# Substitutions in an antibody Fv against the ChsH2 C-terminal OB-fold domain-containing protein

Target, from Actinomycetes (residues carry no prefix): MSFLEPEPTPATAPFWEGVREGVLRLQRGRTTGRCFFYPRPHSPFDPDEEVEWFDASGRATLVSYIINHRPLPDVDVLSPIIALVRLEEGPTLMTNIVDVEPDPAHLALDMPLQVVFRAAGDAVLPVFTPAFTPTTSGASAGEVRA

Starting Fv (heavy chain H: and light chain L:, each numbered sequentially): VH: EVQLVESGGGLIQPGGSLRLSCAASGLSISRRAMSWVRQAPGKGLEWVSVILQSGSTNYADSVKGRFTISRDNSKNTLYLQMNSLRAEDTAVYYCARGLVAFLSWGQGTLVTVSS VL: DIQMTQSPSSLSASVGDRVTITCQASQDVSKLLNWYQQKPGKAPKLLIYDASKLETGVPSRFSGSGSGTDFTFTISSLQPEDIATYYCQQSYSFLYTFGQGTRLEIK

Structure prediction before any mutation:
């Protein structure tokens, strides 16, 4: 499932260049730094502000989800979990949650998520996996899990 | 301009260890895919390992359990820790960036494992 | 693992010739197939990604086509600087694999 056309256009090309590098690339206003997702030539917050592309952290939290127990047979679905996630940089986006059982017992609203990239049909797409927050001590990261 | 510069290669006996470094400039390696690819003398390219933006790693079967890929984002440097080296590990080792394609390559560092 | 098999393993051609190299994947890799050029003594260089898309700065005499398991790389008019070994590589899996390479020489 893709929320952008996999074939690049001038407006979307930098996003797909990011995917090829394995990074989530987004736009923000050059002066305010306000981030938005769906690629466009002007900020939805201030149409006179110059916009720039930047490499996002890929960190997000779970806003809402559904579990589609009966996916259509002709749709290339990476996961039955369809979700709205809020990126650390502010925007929300619709995506899939992977690497977790598709069961409400394994999902919690506001749970931390991290972008990963998966092949789906002719494209590689950003999707989200549960994340762990590392400890503040690198040497003891394996001893303590938050 | 993206530049990747490998170092740390050399001559080592079988069973030994080396750590390769790849210093990056012109971009941050933080949160993007980086790989090691090797080429034995006179042979083809063989992918060795990748570290993904999430921190997850994959390894070729030939090196799994012996090699560890890592990075230090503060130094913008990719590493390959190579343990229990074997003669068949003799190769030029390249670092490369990218997930869907290897978009930039270093010039390589030679590792020779000889008894 | 996805195996990549190139044909031929070597070839010789004259300047101006059309050169064709093929690559076959052991399973469907969709269009997630790249082509690299490696000149003697140099690091590889990406020429084509996503089976047919030309990397920035790559001359238009290079092209690629195919999807699924069968892929073709073409040099429309061979130039002297095209002496190199060419590799295909699948990125459908993040357990990447390369073809064995095709060594191209000028007659």
């Amino acid at each position: 499932m893709s929320f952008l056309e996999p074939e690049p256009t001038p407006a979307t090309a930098p996003f797909w260049e990011g995917v090829r590098e394995g990074v989530l690339r987004l736009q923000r206003g050059r002066t305010t730094g306000r981030c938005f997702f769906y690629p466009r030539p002007h900020s939805p917050f201030d149409p006179d502000e110059e916009v720039e592309w930047f490499d996002a952290s890929g960190r997000a939290t779970l806003v809402s989800y559904i579990i589609n127990h009966r996916p259509l047979p002709d749709v290339d679905v990476l996961s039955p979990i369809i979700a709205l996630v809020r990126l650390e940089e502010g925007p929300t986006l619709m995506t899939n949650i992977v690497d977790v059982e598709p069961d409400p017992a394994h999902l919690a609203l506001d749970m931390p998520l991290q972008v990963v990239f998966r092949a789906a049909g002719d494209a590689v797409l950003p999707v989200f996996t549960p994340a762990f927050t590392p400890t503040t001590s690198g040497a003891s990261a394996g001893e303590v899990r938050a | 301009e993206v530049q990747l510069v490998e170092s740390g290669g050399g001559l080592i006996q079988p069973g030994g260890s080396l750590r390769l470094s790849c210093a990056a400039s012109g971009l941050s390696i933080s949160r993007r895919a980086m790989s090691w690819v090797r080429q034995a003398p006179g042979k083809g390219l063989e992918w060795v390992s990748v570290i993904l933006q999430s921190g997850s790693t994959n390894y070729a079967d030939s090196v799994k359990g012996r090699f560890t890929i890592s990075r230090d984002n503060s130094k913008n440097t990719l590493y390959l820790q190579m343990n229990s080296l074997r003669a068949e590990d003799t190769a030029v080792y390249y670092c490369a960036r990218g997930l869907v394609a290897f978009l930039s390559w270093g010039q390589g560092t030679l590792v020779t494992v000889s008894s | 693992d996805i195996q990549m098999t190139q044909s031929p393993s070597s070839l010789s051609a004259s300047v101006g010739d059309r050169v064709t190299i093929t690559c076959q994947a052991s399973q469907d890799v969709s269009k997630l197939l790249n082509w690299y050029q490696q000149k003697p003594g140099k690091a590889p260089k990406l020429l084509i990604y996503d089976a047919s898309k030309l990397e920035t700065g790559v001359p238009s005499r290079f092209s690629g086509s195919g999807s699924g398991t069968d892929f073709t790389f073409t040099i429309s008019s061979l130039q002297p600087e095209d002496i190199a070994t060419y590799y295909c590589q699948q990125s459908y899996s993040f357990l990447y694999t390369f073809g064995q390479g095709t060594r191209l020489e000028i007659k």

All structures and effects on binding described here come from a prediction model, not from laboratory measurement.

## H:L103->V

With H:L103->V in place, the target is predicted to be engaged far worse than by the running best, here the starting design. The CDR-H3 leucine packs against E21, in a helix of the target. With valine, the model cannot place the Fv reliably. Valine is shorter and branches closer to the backbone, so it may be unable to supply the same packing. Leucine stays.

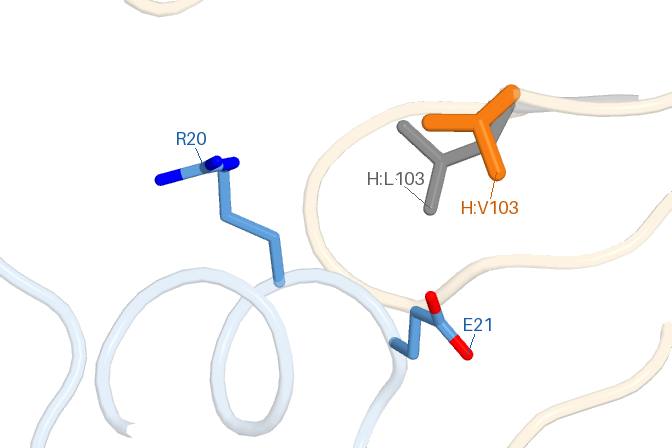
H:L103->V near target R20 and E21, with the old side chain in gray, the new one in orange and target residues in blue. The close-ups each come from a single predicted structure, whose polar contacts are dashed; the text counts only contacts that most of the models share.

## H:R32->A

For H:R32->A, the model expects binding to fall sharply. This CDR-H1 arginine forms salt bridges with E21 and D55, although it also lies near the positive R25. Alanine offers neither charge nor reach, and no dependable binding arrangement emerges. The attraction to the acidic residues probably outweighs any repulsion from R25, and arginine is kept.

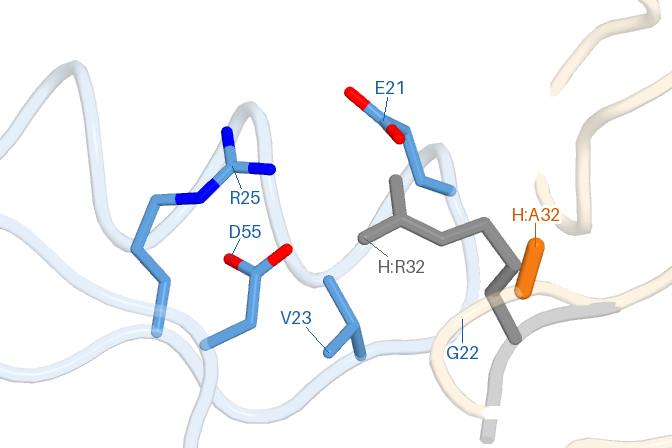
H:R32->A, overlaid on the earlier design's pose, with target E21, G22, V23, R25 and D55.

## H:R97->Y

Against the target, the H:R97->Y form is predicted to perform on a par with the running best, which remains unchanged. The CDR-H3 arginine makes a salt bridge with E21, whereas tyrosine packs against that residue. Salt bridges evidently differ in value: this one seems replaceable by packing, perhaps because H:R32 is still there to offset the glutamate's charge.

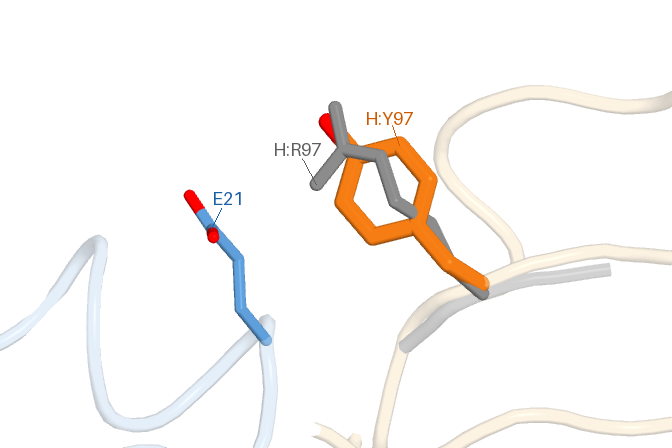
H:R97->Y beside target E21.

## L:S30->T

Per the model, binding after L:S30->T moves neither up nor down. The CDR-L1 serine hydrogen-bonds to D122 and to the backbone of G121, both in a target loop. Threonine keeps the backbone bond and packs on G121, but loses the bond to D122. The exchange looks roughly even, and serine is retained.

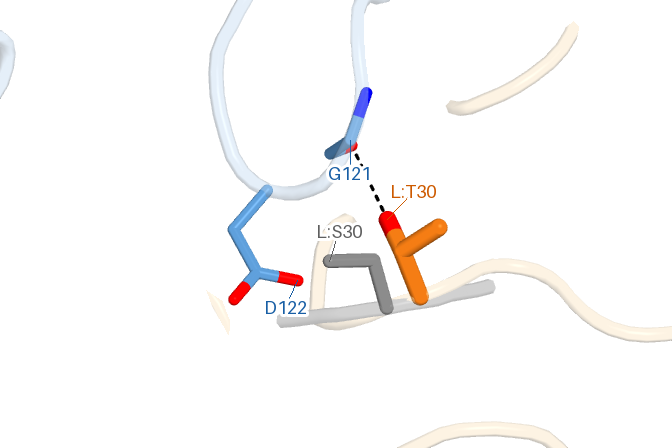
L:S30->T beside target G121 and D122.

## H:Q53->L

With H:Q53->L, the binder is predicted to hold the target more tightly. The CDR-H2 glutamine only grazes G22, Q114, V115 and F117. Leucine settles against V23 and the strand residues V115 and F117, and H:R32 gains packing on V23 as well. These target side chains form a hydrophobic patch, which plausibly suits a nonpolar partner better than a polar amide. This variant becomes the running best.

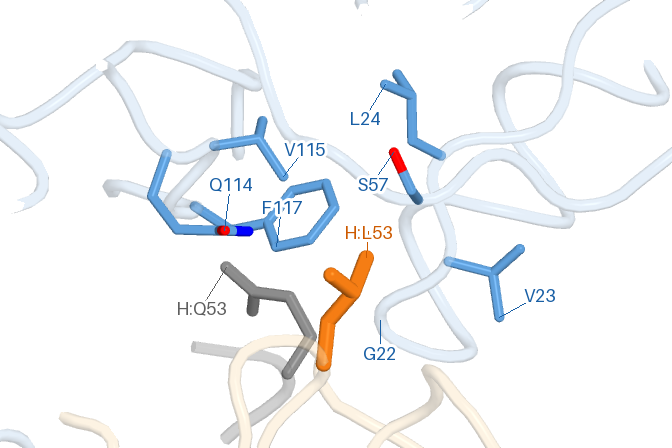
H:Q53->L among target G22, V23, V115, F117 and their neighbors.

## H:V100->P and L:Y92->H

With H:V100->P and L:Y92->H in place, the modelled engagement is far worse than that of the running best. In CDR-H3, H:V100 packs on R20 and V124 and shares a backbone hydrogen bond with R20. In CDR-L3, L:Y92 packs on A119. The variant's position on the target is uncertain.

Proline lacks an amide hydrogen and constrains the loop, while histidine is smaller and more polar than tyrosine. Either could do harm, and their effects cannot be separated here. Neither is carried forward.

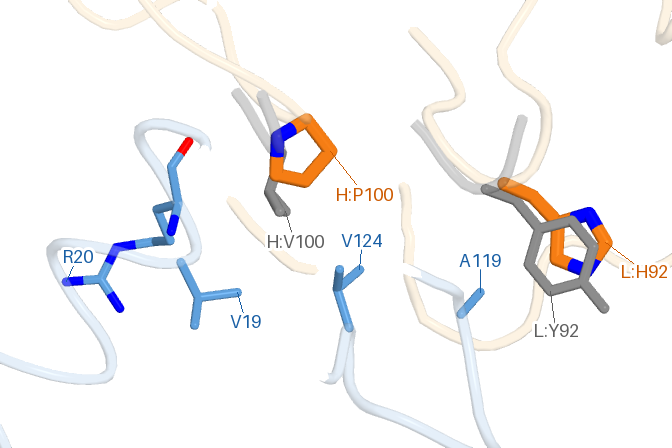
H:V100->P and L:Y92->H, overlaid on the earlier design's pose, with target V19, R20, A119 and V124.

## H:R31->Y

For H:R31->Y, the model expects binding to fall. The CDR-H1 arginine packs on S57. Tyrosine preserves that packing and adds a hydrogen bond to R59, so the contacts do not explain the decline. An extra hydrogen bond is no guarantee of a better interface. Arginine stays.

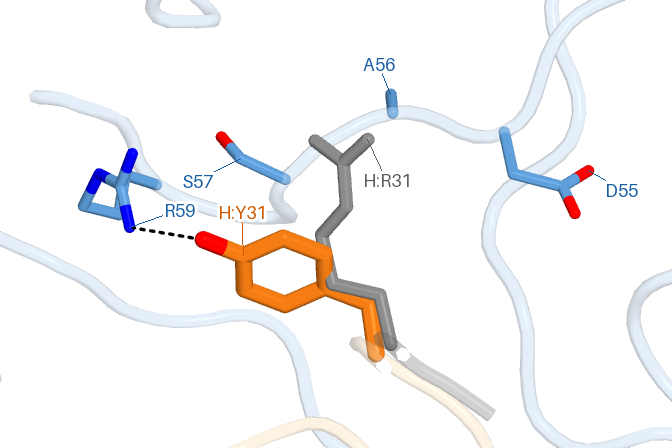
H:R31->Y with target D55, A56, S57 and R59.

## H:L53->S

Against the target, the H:L53->S form performs worse than the running best in the prediction. Serine makes a hydrogen bond to the backbone of G22 but gives up leucine's packing on V23, V115 and F117. The contact between H:R32 and V23 also disappears. Both glutamine and serine now trail leucine, which supports the inference that this site rewards hydrophobic bulk. Leucine is kept.

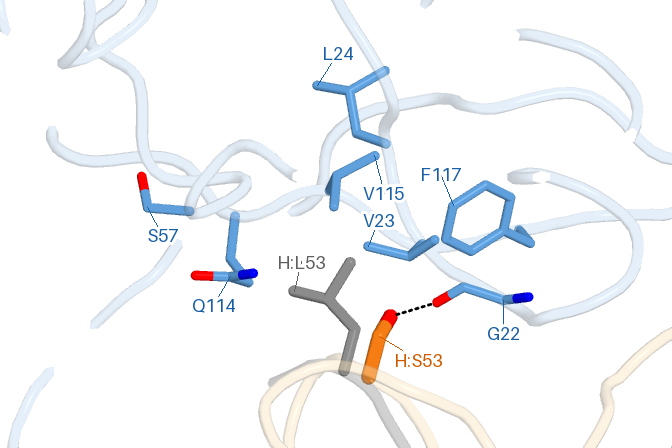
H:L53->S among target G22, V23, V115, F117 and their neighbors.

## L:Y49->R

Per the model, binding after L:Y49->R moves steeply downward. This tyrosine belongs to the framework, yet it packs directly on R20. With arginine, the model finds no convincing placement for the Fv. The substitution removes an aromatic surface and would bring a positive charge toward a positive target side chain, and both probably count against it. It is dropped.

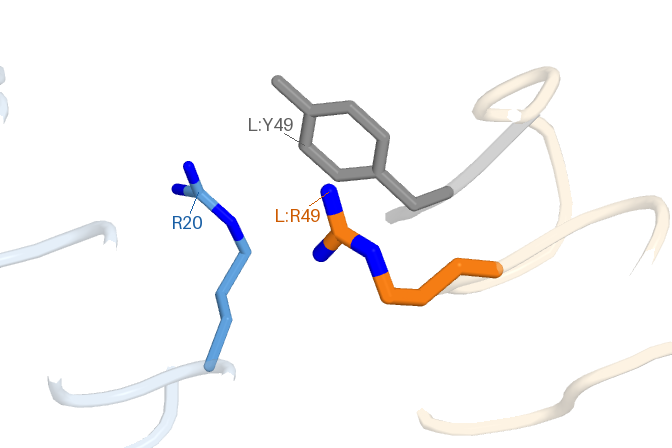
L:Y49->R beside target R20.

## H:T57->W

With H:T57->W, the binder's predicted grip on the target is much weaker. The CDR-H2 threonine merely brushes E143, near the target's C-terminus, and the tryptophan variant yields no trustworthy complex. So slight an original contact does not account for the loss. The large indole may crowd the target's tail or disturb the binder's own loop. Threonine stays.

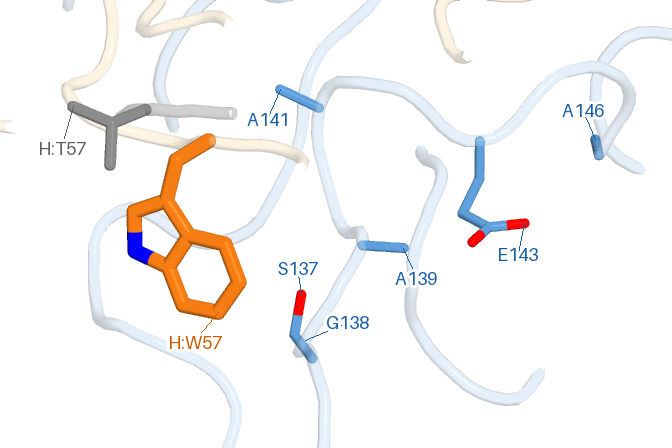
H:T57->W near target residues including A141, E143 and A146.

## H:L52->F

With H:L52->F in place, the target is predicted to be engaged better than by the running best. The CDR-H2 leucine has no consistent contact with the target, whereas phenylalanine packs on E143. Its longer, flatter side chain probably reaches a surface that leucine misses, since even a glutamate offers methylene groups to pack against. The variant, carrying H:F52 and H:L53, becomes the running best.

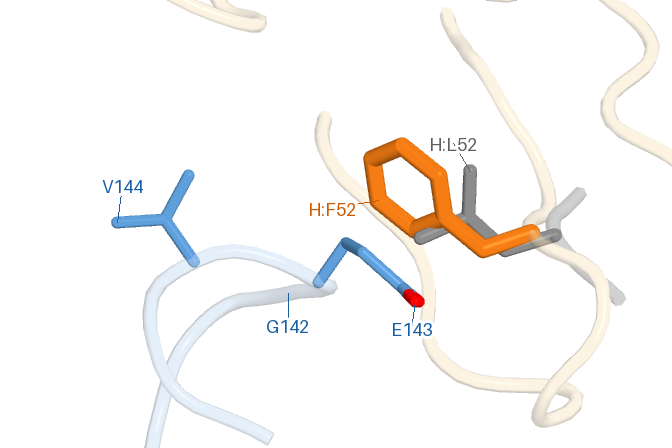
H:L52->F with target G142, E143 and V144.

## H:S56->E and L:S30->G

For H:S56->E with L:S30->G, the model expects binding to hold. In CDR-H2, H:S56 hydrogen-bonds to the side chain and backbone of E143, while the glutamate that replaces it only skims R145. Glycine at L:30 loses the hydrogen bonds to G121 and D122 and scarcely meets either residue.

Nearby, however, L:K31 gains a backbone hydrogen bond to D122, and L:L32 gains packing on D122 and A123. These new contacts may compensate for the lost ones, though the share of each substitution is unknown. Both serines are retained.

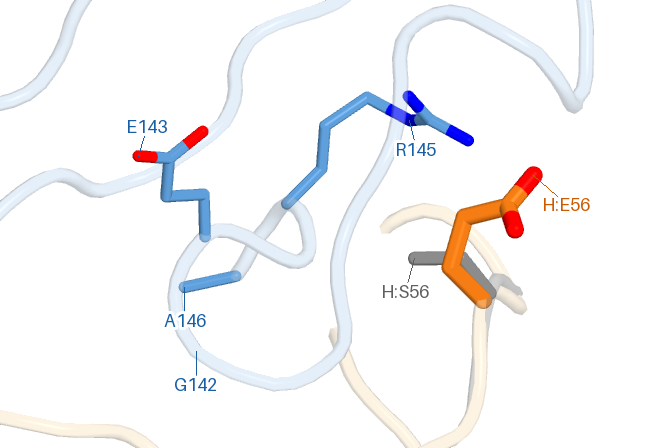
H:S56->E with target G142, E143, R145 and A146.

## L:L32->V

Against the target, the L:L32->V form is predicted to perform far worse than the running best. The CDR-L1 leucine packs on the strand residue V124, and valine maintains no stable contact with the target. Both side chains are hydrophobic, so the likely difference is reach. As at H:103, a seemingly conservative shortening is costly, and leucine stays.

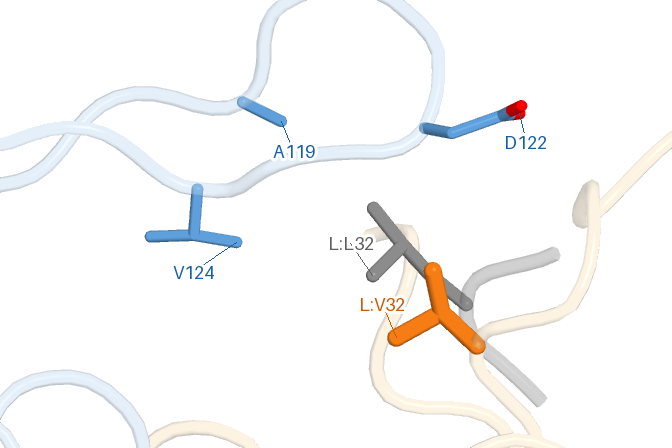
L:L32->V with target A119, D122 and V124.

## H:F52->L and L:F94->W

Per the model, binding after H:F52->L and L:F94->W moves far downward. In the running best, H:F52 packs on E143 and L:F94, in CDR-L3, packs on V124. The variant cannot be positioned with confidence.

Leucine at H:52 was present in an earlier running best, from which this variant differs only by L:W94. The reversion may give back the earlier gain, but the loss of a defined complex points to tryptophan, perhaps too bulky for this site. Both phenylalanines stay.

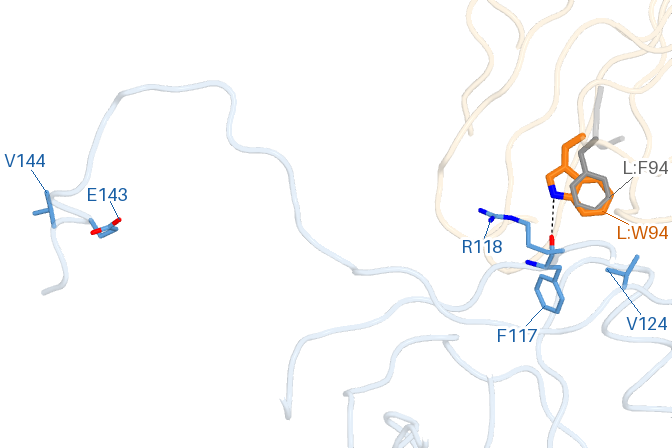
L:F94->W with target F117, R118, V124, E143 and V144.

## L:S30->R

With L:S30->R, the binder appears in the model to bind just as tightly. Arginine trades serine's hydrogen bonds for packing on G121 and D122 and a salt bridge with D76. Serine, threonine and arginine all give similar predictions, as does glycine when paired with H:S56->E, so this position seems permissive. The running best keeps serine.

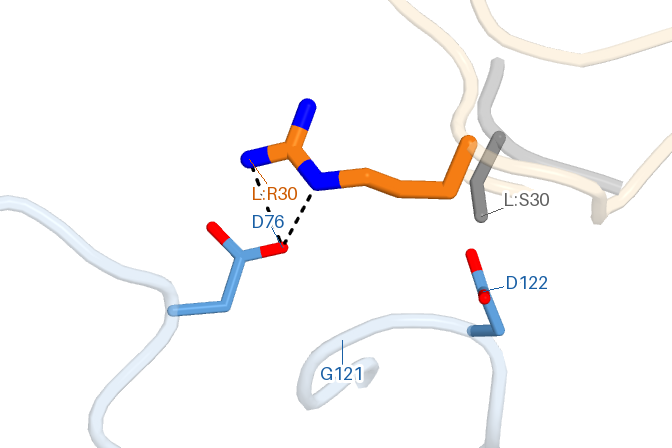
L:S30->R with target D76, G121 and D122.

## H:A33->K

With H:A33->K in place, predicted engagement is far worse than for the running best. The CDR-H1 alanine shares a backbone-to-backbone hydrogen bond with E21, and the lysine variant has no reliable binding mode. Lysine might seem a natural partner for a glutamate, but main chains that approach this closely probably leave little room for a long side chain. Alanine is kept.

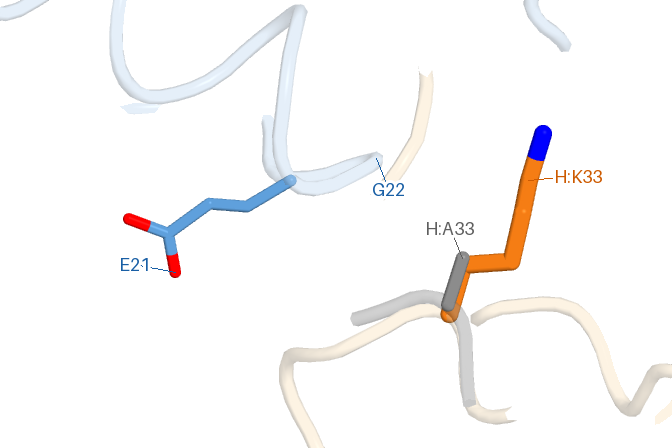
H:A33->K, overlaid on the earlier design's pose, with target E21 and G22.

## L:Y49->W and L:S93->N

For L:Y49->W with L:S93->N, the model expects binding to rise. Tryptophan packs on R20, as tyrosine does. In CDR-L3, L:S93 has no lasting target contact, and asparagine makes only a glancing one with R145. Elsewhere, H:L103 gains packing on R20, and L:E55 in CDR-L2 forms a salt bridge with it.

The new contacts cluster on R20, which suggests that the broader indole helps seat this arginine. That would fit the poor prediction for L:Y49->R, but neither of the present substitutions is tested alone, so the gain belongs to the pair. Both are carried forward.

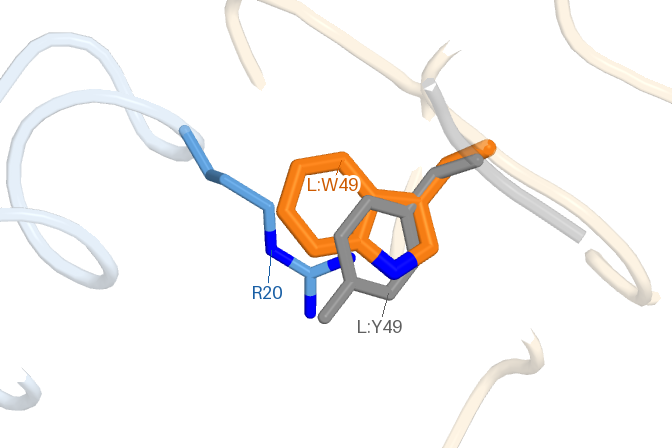
L:Y49->W beside target R20.

## The resulting design

The overall best carries H:L52->F, H:Q53->L, L:Y49->W and L:S93->N. It is predicted to bind far better than the starting design, and its interface is modelled with confidence.

Final Fv: VH: EVQLVESGGGLIQPGGSLRLSCAASGLSISRRAMSWVRQAPGKGLEWVSVIFLSGSTNYADSVKGRFTISRDNSKNTLYLQMNSLRAEDTAVYYCARGLVAFLSWGQGTLVTVSS VL: DIQMTQSPSSLSASVGDRVTITCQASQDVSKLLNWYQQKPGKAPKLLIWDASKLETGVPSRFSGSGSGTDFTFTISSLQPEDIATYYCQQSYNFLYTFGQGTRLEIK

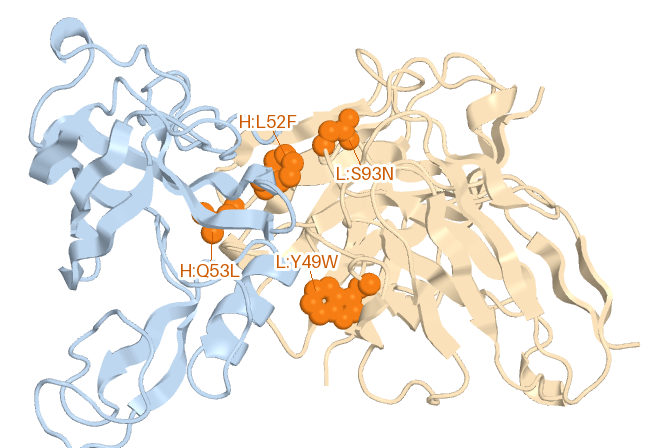
The whole final complex, with the target in pale blue, the binder in pale orange and side chains that differ from the start as orange spheres.

## What this target wants from a binder

The predictions favor an interface centered on the helical residues R20 and E21. R20 takes backbone hydrogen bonds from H:L99 and H:V100, packing from H:L103 and an aromatic residue at L:49, and a salt bridge from L:E55. E21 takes a backbone hydrogen bond from H:A33, where a small side chain is favored, and a salt bridge from H:R32, which also pairs with D55. H:97 can meet E21 with either arginine or tyrosine.

Around this center, the model favors hydrophobic side chains of the right size: leucine at H:53 for V23, V115 and F117, and leucine at L:32 and phenylalanine at L:94 for V124. Phenylalanine is preferred to leucine at H:52, although its packing on E143 does not persist in the final model. Arginine is preferred to tyrosine at H:31, while L:30 accepts varied chemistry.

The predictions argue against shortening H:L103 or L:L32, removing the arginine at H:32, putting polar residues at H:53, or placing a positive charge at L:49. They also disfavor lysine at H:33, tryptophan at H:57 or L:94, and the combination of proline at H:100 with histidine at L:92.